Mutational Analysis of a Minibinder to a Suppressor of Fused-like Domain

The target is a Suppressor of fused-like domain-containing protein from Eubacteriales. Its site spans loops, strands and short helical stretches, and is contacted mainly by the third and fourth helices of an 89-residue minibinder. All structures and binding changes described here are computational predictions, not experimental observations.

Target sequence: MAVFMLRYQKITKGGHDMNQKEMDTLIKHYDTYFKQNDCRVLHPVVMEPHIDALLYAPNEAYPFWKLVTAGASDYKMNAPKGALGNRNEYMMFIDASEDMDDQETANWYFAQLMEVALYPKSFNCFITYGHSIEWPAEDGEEMVGAYLEMPQVIDDVGVLRCKLGMLKTAVCLQVVLLNRAEVDRLVEIGPEQFSYFLYPDDGDLHFICERKRSDKF

Starting binder: MSEYEKVEELLDKVEENYKSPEIKKYLKELRKEYGKVFKDDEQAKDNLETFIEFVLQINESGEEPDEASSAFVPSFIRFMKKYVRRHRR

The predicted pose of the binder on its target:
């Protein structure tokens, strides 16, 4: 994808790289709400703007992988009046059966997360809870989009905001990968009803990301 | 009506009224009744205060949220209801 093929360039427009204090604050935020402190850092070789990912292994409280961004909130979106925030970080919850120690697998999920994280700058747009992104299907790949949701599986809603500085607060969004049928369903019923599908009152939860799965409808 | 059912009813009222000038009335009642149910649960109290903060931010903007972002309040309401049900004995 073009995002992972970008060479690092000396660009001062549009961004302020996350400093070490901000990074430490964000890591402490994720550690706190995921109830673990042993993330791995995934550094892109070349990327503008620079965004790292942090990978947390399944644990007893949250038996799924957590793959989250660090640096997406350096980009300030042109948010409409009344928006909940204008700086995002993104969180993807991945099925525990995925072998995230396999480099190809980890790189694939990292690529999907970055498709979302770089979208606002690439298209000069605002995204938040309830929004979705669609992309062309790659040959042999089922996932064609992402939906942005409140991370309802995390017990403490403190996860939703991380204060990085006096005038800088990140809003943390869950990224749910979608196949074609799910994107079509989202368009049909709208985000409010689609959120009910992800977190039904009764039945199975459907928020977990899988690279390949049968249609859940 | 149990104290848990009263909390859920008030969450429904907030969902129906978060764009209304009367929202502060329902949030005040919710804070009172939720506080009775979860008096010894600091996480529940923090969740409630965060919820109220978001609802007031949306209400005080004076703007209608876009269609997609309007799903946030219903999602948060369902989270709060599930929390109530999970911690009911």
């Amino acid at each position: 994808m073009a995002v992972f093929m970008l060479r690092y360039q000396k660009i001062t427009k549009g961004g302020h790289d996350m400093n070490q204090k901000e990074m430490d604050t964000l890591i402490k935020h994720y550690d706190t709400y995921f109830k673990q402190n042993d993330c791995r850092v995934l550094h892109p070789v070349v990327m503008e703007p620079h965004i790292d990912a942090l990978l947390y292994a399944p644990n007893e409280a949250y038996p799924f992988w957590k793959l989250v961004t660090a640096g997406a909130s350096d980009y300030k979106m042109n948010a409409p009046k009344g928006a909940l925030g204008n700086r995002n970080e993104y969180m993807m919850f991945i099925d525990a059966s995925e072998d995230m120690d396999d480099q190809e697998t980890a790189n694939w999920y990292f690529a999907q997360l970055m498709e979302v994280a770089l979208y606002p700058k690439s298209f000069n747009c605002f995204i938040t809870y309830g929004h979705s992104i669609e992309w062309p299907a790659e040959d042999g790949e089922e996932m064609v989009g992402a939906y942005l949701e409140m991370p309802q599986v995390i017990d403490d809603v403190g996860v939703l905001r991380c204060k990085l500085g006096m005038l800088k607060t990140a809003v943390c969004l869950q990224v749910v990968l979608l196949n074609r049928a799910e994107v079509d369903r989202l368009v049909e019923i709208g985000p409010e009803q689609f959120s009910y599908f992800l977190y039904p009152d009764d039945g199975d939860l459907h928020f977990i990301c899988e690279r390949k799965r049968s249609d859940k409808f | 009506m149990s104290e848990y059912e009263k909390v859920e009813e008030l969450l429904d009222k907030v969902e129906e009224n978060y764009k209304s000038p009367e929202i502060k009335k329902y949030l005040k009642e919710l804070r009172k009744e939720y506080g009775k149910v979860f008096k010894d649960d600091e996480q529940a109290k923090d969740n409630l205060e965060t919820f109220i903060e978001f609802v007031l931010q949306i209400n005080e903007s004076g703007e209608e949220p876009d269609e997609a972002s309007s799903a946030f309040v219903p999602s948060f309401i369902r989270f709060m209801k599930k929390y109530v049900r999970r911690h009911r004995r």

At the site, the target's hydrophobic Leu84, Met150, Val157 and Leu160 lie alongside its polar Glu149, Gln152, Asp155, Arg161 and Ser195. Mutations always refer to the binder, and each variant is compared with the baseline, the best design up to that point.

(1) F54H, E63V and F72E replace Phe54, which packs against target Leu84, Leu160 and Arg161; Glu63, against target Lys81; and Phe72, against target Leu84, Tyr129 and Met150. When they are introduced, predicted binding declines sharply. Val63 keeps its contact, but His54 retains only Leu84 and Glu72 merely grazes the surface. A carboxylate probably suits this hydrophobic patch poorly.

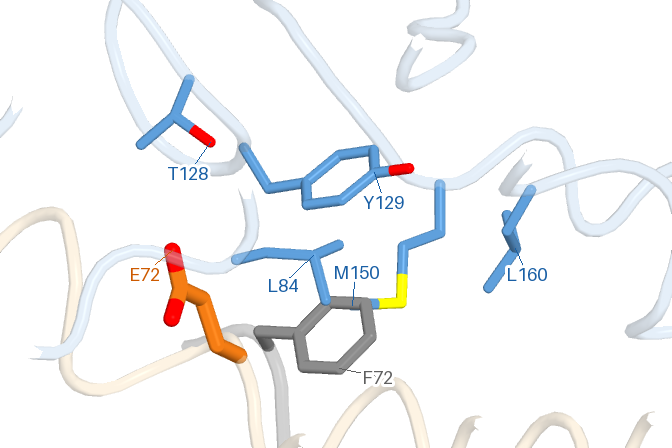
F72E near target Leu84, Tyr129 and Met150, with the old side chain gray, the new one orange and target residues blue. Here and below, any dashes link polar atoms that lie close in one sampled model; some don't hold up in repeat predictions, and the text doesn't count them.

(2) N47L and R78L remove hydrogen bonds to the target backbone, from Asn47 to Asp155 and Val157 and from Arg78 to Tyr199. Predicted binding is severely impaired. The pose shifts, with Leu47 against target Val157 and Leu160 and Leu78 against Gln152 and Tyr199. Packing apparently cannot replace the polar anchoring.

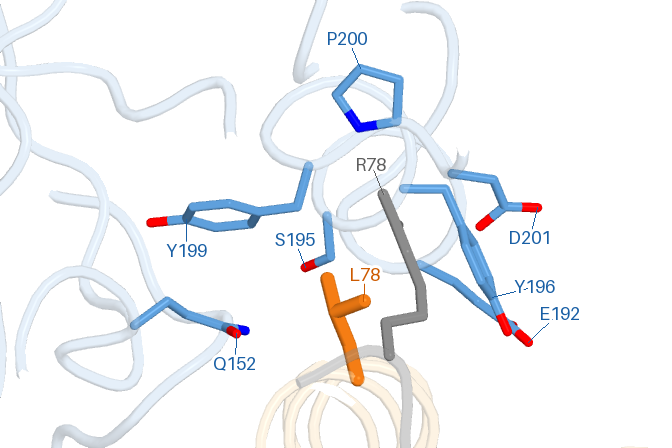
R78L near target Gln152, Tyr196 and Tyr199.

(3) Q57N shortens Gln57, which hydrogen-bonds to target Arg161 and the Ala83 and Leu84 backbone, while A68Y enlarges Ala68, next to target Gly130 and His131. The changes seem to hurt predicted binding greatly. Asn57 has no stable partner, and Tyr68 rests on target Thr128. Lost reach or added bulk could be responsible.

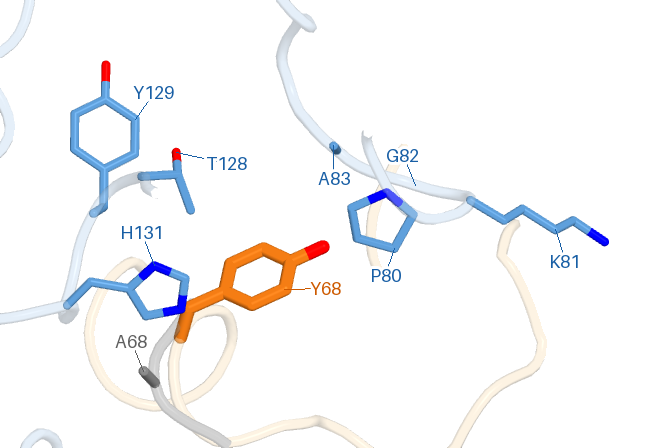
A68Y near target Thr128, Tyr129 and His131.

(4) F72Y adds a hydroxyl to the ring on target Leu84, Tyr129 and Met150, and F79R replaces the ring on target Met150, Gln152, Asp155 and Val157. This variant is predicted to fall far short of the baseline. No reliable pose emerges, so any penalty for burying these polar groups is conjecture.

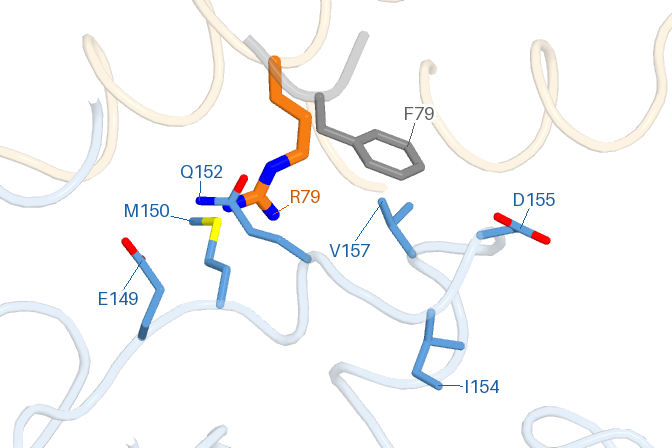
F79R near target Met150, Asp155 and Val157.

(5) F54L, S61A and A71V alter Phe54, on target Leu84, Leu160 and Arg161; Ser61, on target Gly82; and Ala71, on target Pro191 and Glu192. With these mutations, predicted binding improves, and all three enter the baseline. Ala61 keeps its contact, Val71 also reaches target Gly130, and Leu54 gives up Leu160, which binder Phe72 now touches. A closer fit is plausible, though no single mutation can be credited.

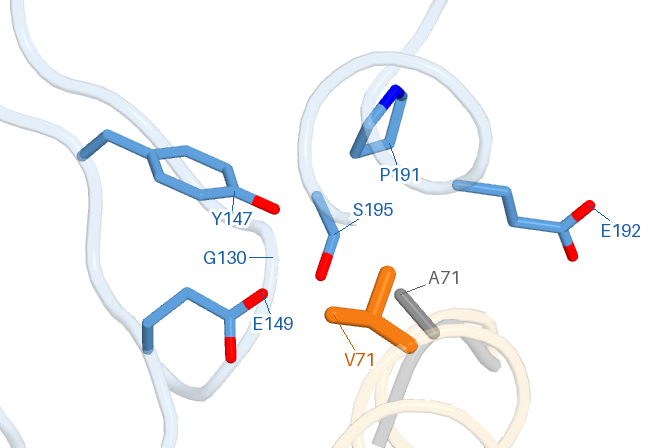
A71V near target Gly130, Pro191 and Glu192.

(6) V71H replaces the valine on target Gly130, Pro191 and Glu192, and S75I removes the hydroxyl bonded to target Glu149 and Ser195. Predicted binding is strongly impaired. His71 keeps only Pro191, while Ile75 packs against target Met150 and Ser195, probably leaving the serine's polar partners unsatisfied.

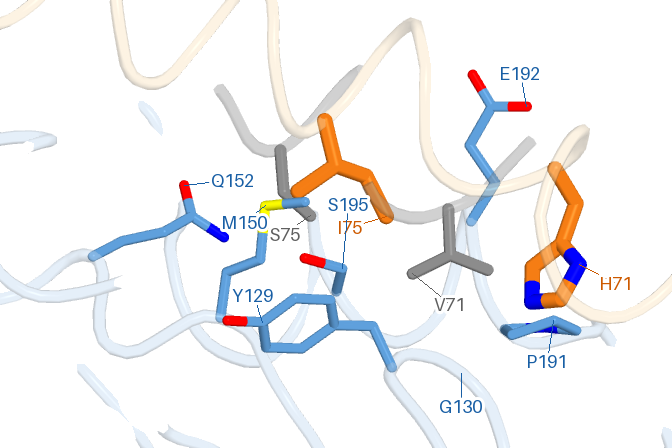
S75I and V71H near target Met150, Pro191 and Ser195.

(7) V71H is paired with F79H, changing the same valine and the ring on target Met150, Gln152, Asp155 and Val157. The pair appears very harmful to predicted binding. His79 gains hydrogen bonds to the target's Ile154 and Asp155 backbone, but His71 misses Gly130 and binder Ser75 loses target Ser195. Histidine may fit poorly at position 71.

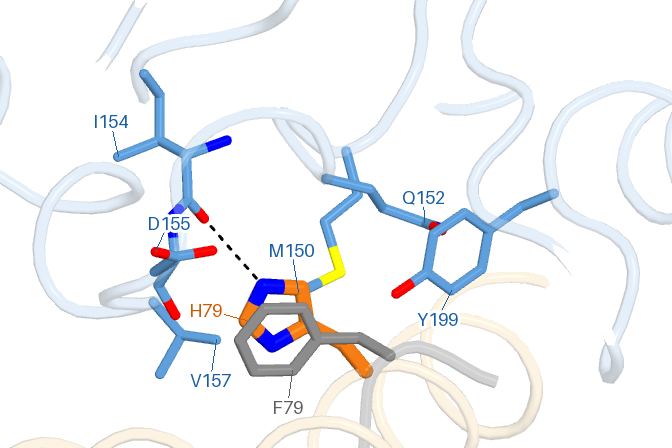
F79H near target Met150, Ile154 and Asp155.

(8) L54E accompanies V71H, replacing the leucine on target Leu84 and Arg161 and the valine by target Pro191. This binder greatly underperforms the baseline in the predictions. The pose shifts, Glu54 forms a salt bridge with Arg161, and His71 touches only Pro191. As the mutation shared by variants 6 to 8, V71H is the likeliest cause.

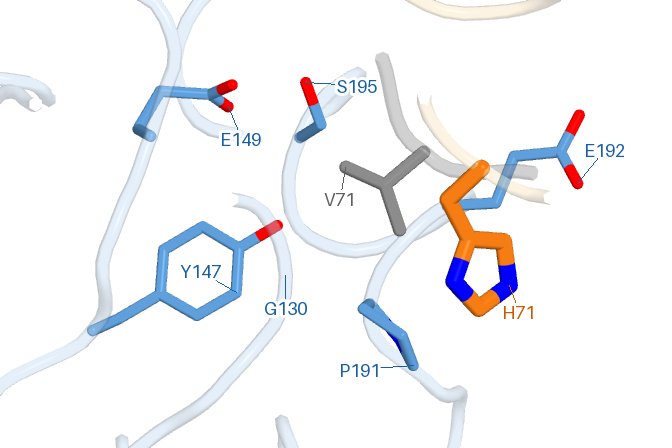
V71H near target Gly130, Pro191 and Glu192.

(9) Y34G, Q43I and A68S change Tyr34, which has no stable target contact; Gln43, on target Asp155 and Asp156; and Ala68, now only brushing target Thr128 and Tyr129. When they are introduced, predicted binding declines. In a shifted pose, Ile43 grazes target Tyr33 and Gly158, while Ser68 changes little. Leaving the aspartates may matter, and glycine could destabilize the binder's second helix.

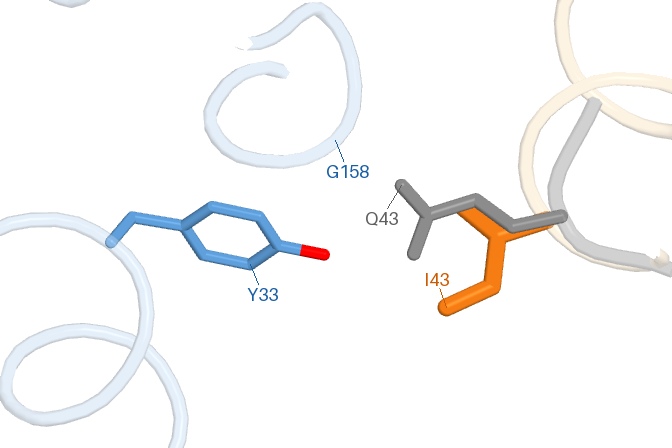
Q43I near target Tyr33 and Gly158, with the old binder superposed on the new pose.

(10) A61L enlarges the alanine on target Gly82, and R78A truncates an arginine that packs against target Tyr196 and Tyr199 and bonds to Ser195 and the Tyr199 backbone. Predicted binding is impaired. Leu61 still touches Gly82, but Ala78 makes no lasting contact. As in variant 2, the arginine's reach and hydrogen bonds are probably missed.

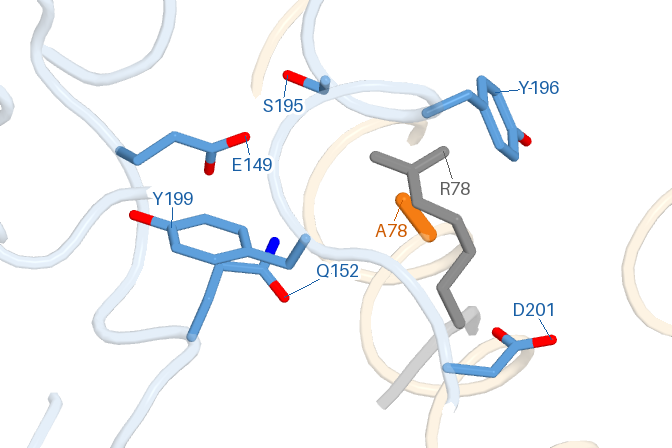
R78A near target Ser195, Tyr196 and Tyr199.

(11) D66S changes a loop residue currently without a stable partner, and F79L replaces the ring on target Met150, Gln152, Asp155 and Val157. The changes seem to hurt predicted binding considerably. Ser66 remains unengaged, and Leu79 keeps only Met150 and Val157, suggesting that a ring spans this surface better.

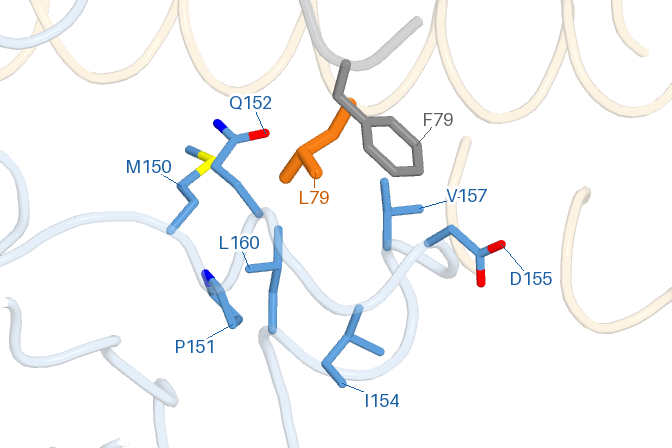
F79L near target Met150, Gln152 and Val157.

(12) L54E and A68S replace the leucine on target Leu84 and Arg161 and the alanine brushing target Thr128 and Tyr129. The resulting binder is predicted to outperform the baseline and succeeds it. Glu54 takes over the Arg161 salt bridge from binder Glu53, while Ser68 makes only light contacts. Charge pairing may explain the gain. Both mutations appeared in poorer variants, so their earlier companions probably caused those losses.

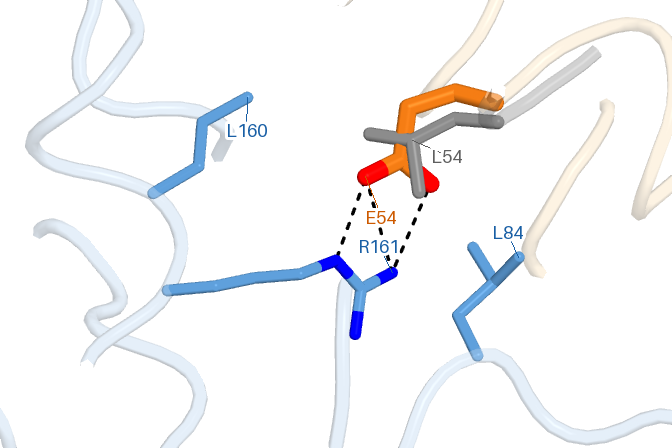
L54E near target Leu84, Leu160 and Arg161.

(13) E54W, A61P and R86K alter Glu54, paired with target Arg161; Ala61, grazing target Gly82; and Arg86, paired with target Asp155. With these mutations, predicted binding declines steeply. The pose moves and both salt bridges vanish: Trp54 rests on target Leu84, and Lys86 touches Asp155 but approaches the like-charged target Lys35. Pro61 loses contact and may also distort its helix.

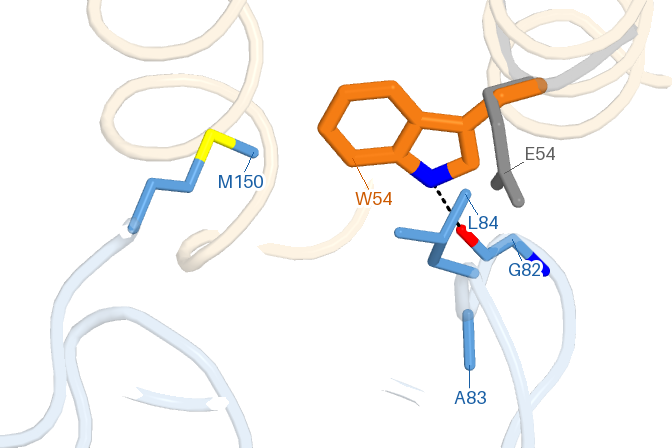
E54W near target Gly82, Leu84 and Met150, with the old binder superposed on the new pose.

(14) S70H, S75R and R85N replace Ser70, grazing target Glu192; Ser75, bonded to target Glu149, Gln152 and Ser195; and Arg85, bonded to the target's Asp201 backbone. Predicted binding is greatly impaired. His70 and Asn85 disengage, while Arg75 forms a salt bridge with Glu149 and bonds to target Tyr147, Ser195 and the Pro191 backbone. Its bulk may force the accompanying pose shift, in which binder Asn47 loses its backbone hydrogen bonds.

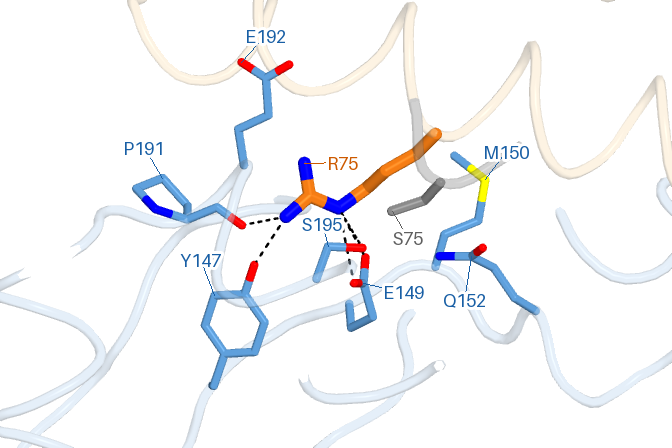
S75R near target Tyr147, Glu149 and Ser195.

(15) I58T shrinks the isoleucine on target Leu84, and F79L again removes the ring spanning target Met150, Gln152, Asp155 and Val157. The pair seems highly detrimental to predicted binding. The binder shifts, Thr58 loses contact, and Leu79 keeps only Met150 and Val157. The recurrence implicates leucine at position 79, although neither variant isolates it.

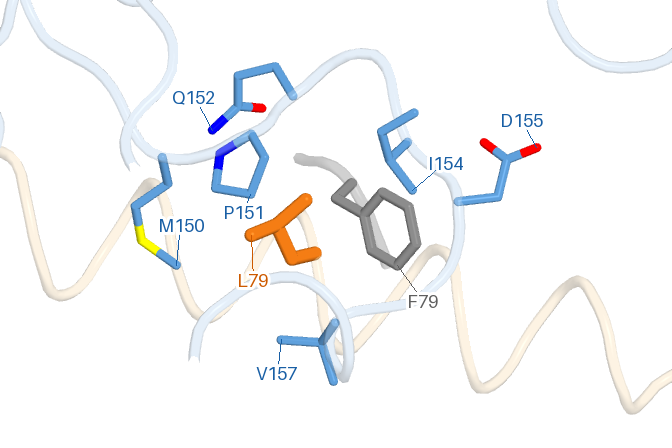
F79L near target Met150, Asp155 and Val157.

(16) E64K reverses the charge of a loop residue on target Gly82, and V71W enlarges the valine on target Tyr129, Gly130 and Pro191. This variant is predicted to bind far less well than the baseline. Lys64 disengages, whereas Trp71 adds target Glu149, Glu192 and a bond to the Pro191 backbone. The contacts alone do not explain so large a loss, though large rings may crowd position 71.

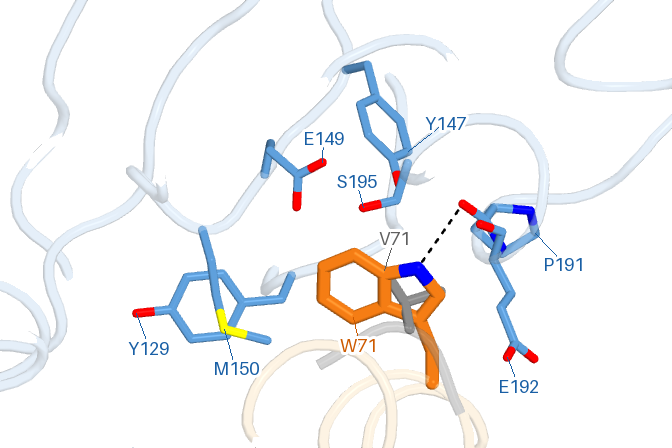
V71W near target Tyr129, Glu149 and Pro191.

(17) F79H and K82R replace the ring on target Met150, Gln152, Asp155 and Val157 and a lysine that only skims target Pro200, Asp201 and Gly203. When they are introduced, predicted binding improves, and both are retained. His79 preserves the packing and bonds to the target's Ile154 and Asp155 backbone, while Arg82 bonds to target Gln152 and the Tyr199 and Pro200 backbone. These hydrogen bonds probably help, and the result further implicates V71H in variant 7.

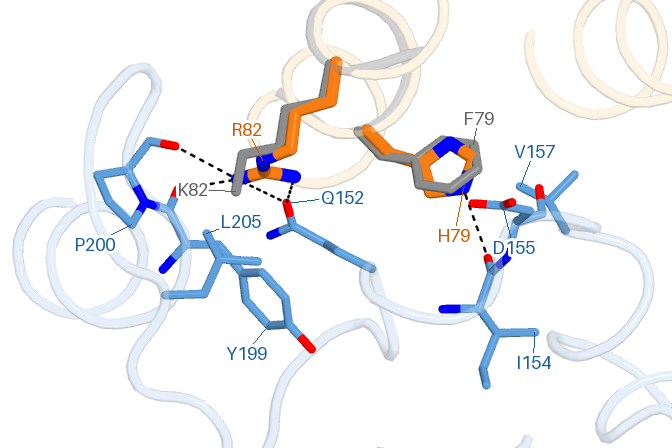
F79H and K82R near target Gln152, Asp155 and Tyr199.

Variant 17 is the best design overall. It carries F54E, S61A, A68S, A71V, F79H and K82R, has a confidently modelled interface, and is predicted to bind far better than the starting design.

Final binder: MSEYEKVEELLDKVEENYKSPEIKKYLKELRKEYGKVFKDDEQAKDNLETFIEEVLQINEAGEEPDESSSVFVPSFIRHMKRYVRRHRR

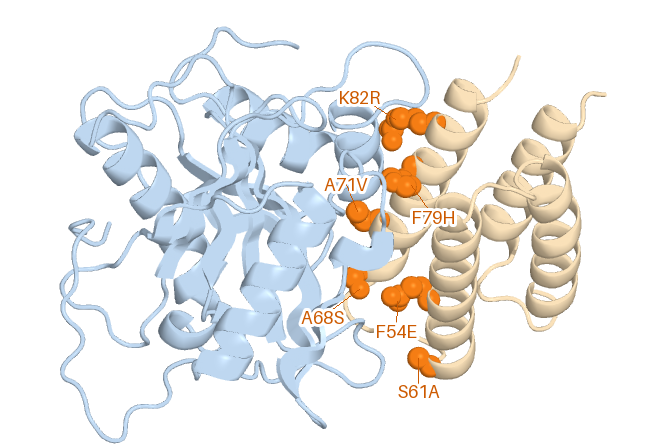
The final complex, with the target pale blue, the binder pale orange and side chains that differ from the start as orange spheres.

Although mutations were never tested singly, the predictions favor a hydrophobic center with a polar rim. Binder Ile58, Phe72 and Phe76 together cover target Leu84, Met150, Val157 and Leu160. Position 79 suits a ring, with histidine also reaching the target backbone. Compact side chains appear best at binder positions 68 and 71, and a small hydroxyl at 75 serves target Glu149, Gln152 and Ser195.

At the rim, the predictions favor binder Asn47 against the target's Asp155 and Val157 backbone, Glu54 opposite target Arg161, Arg86 opposite target Asp155, and arginines at 78, 82 and 85 along the target's Tyr199 to Asp201 loop. They argue against charge at 72, leucine or arginine at 79, bulk at 68, 71 or 75, and trading hydrogen-bonding anchors for hydrophobic side chains. Extra local contacts offer little predicted benefit when the rest of the interface is displaced.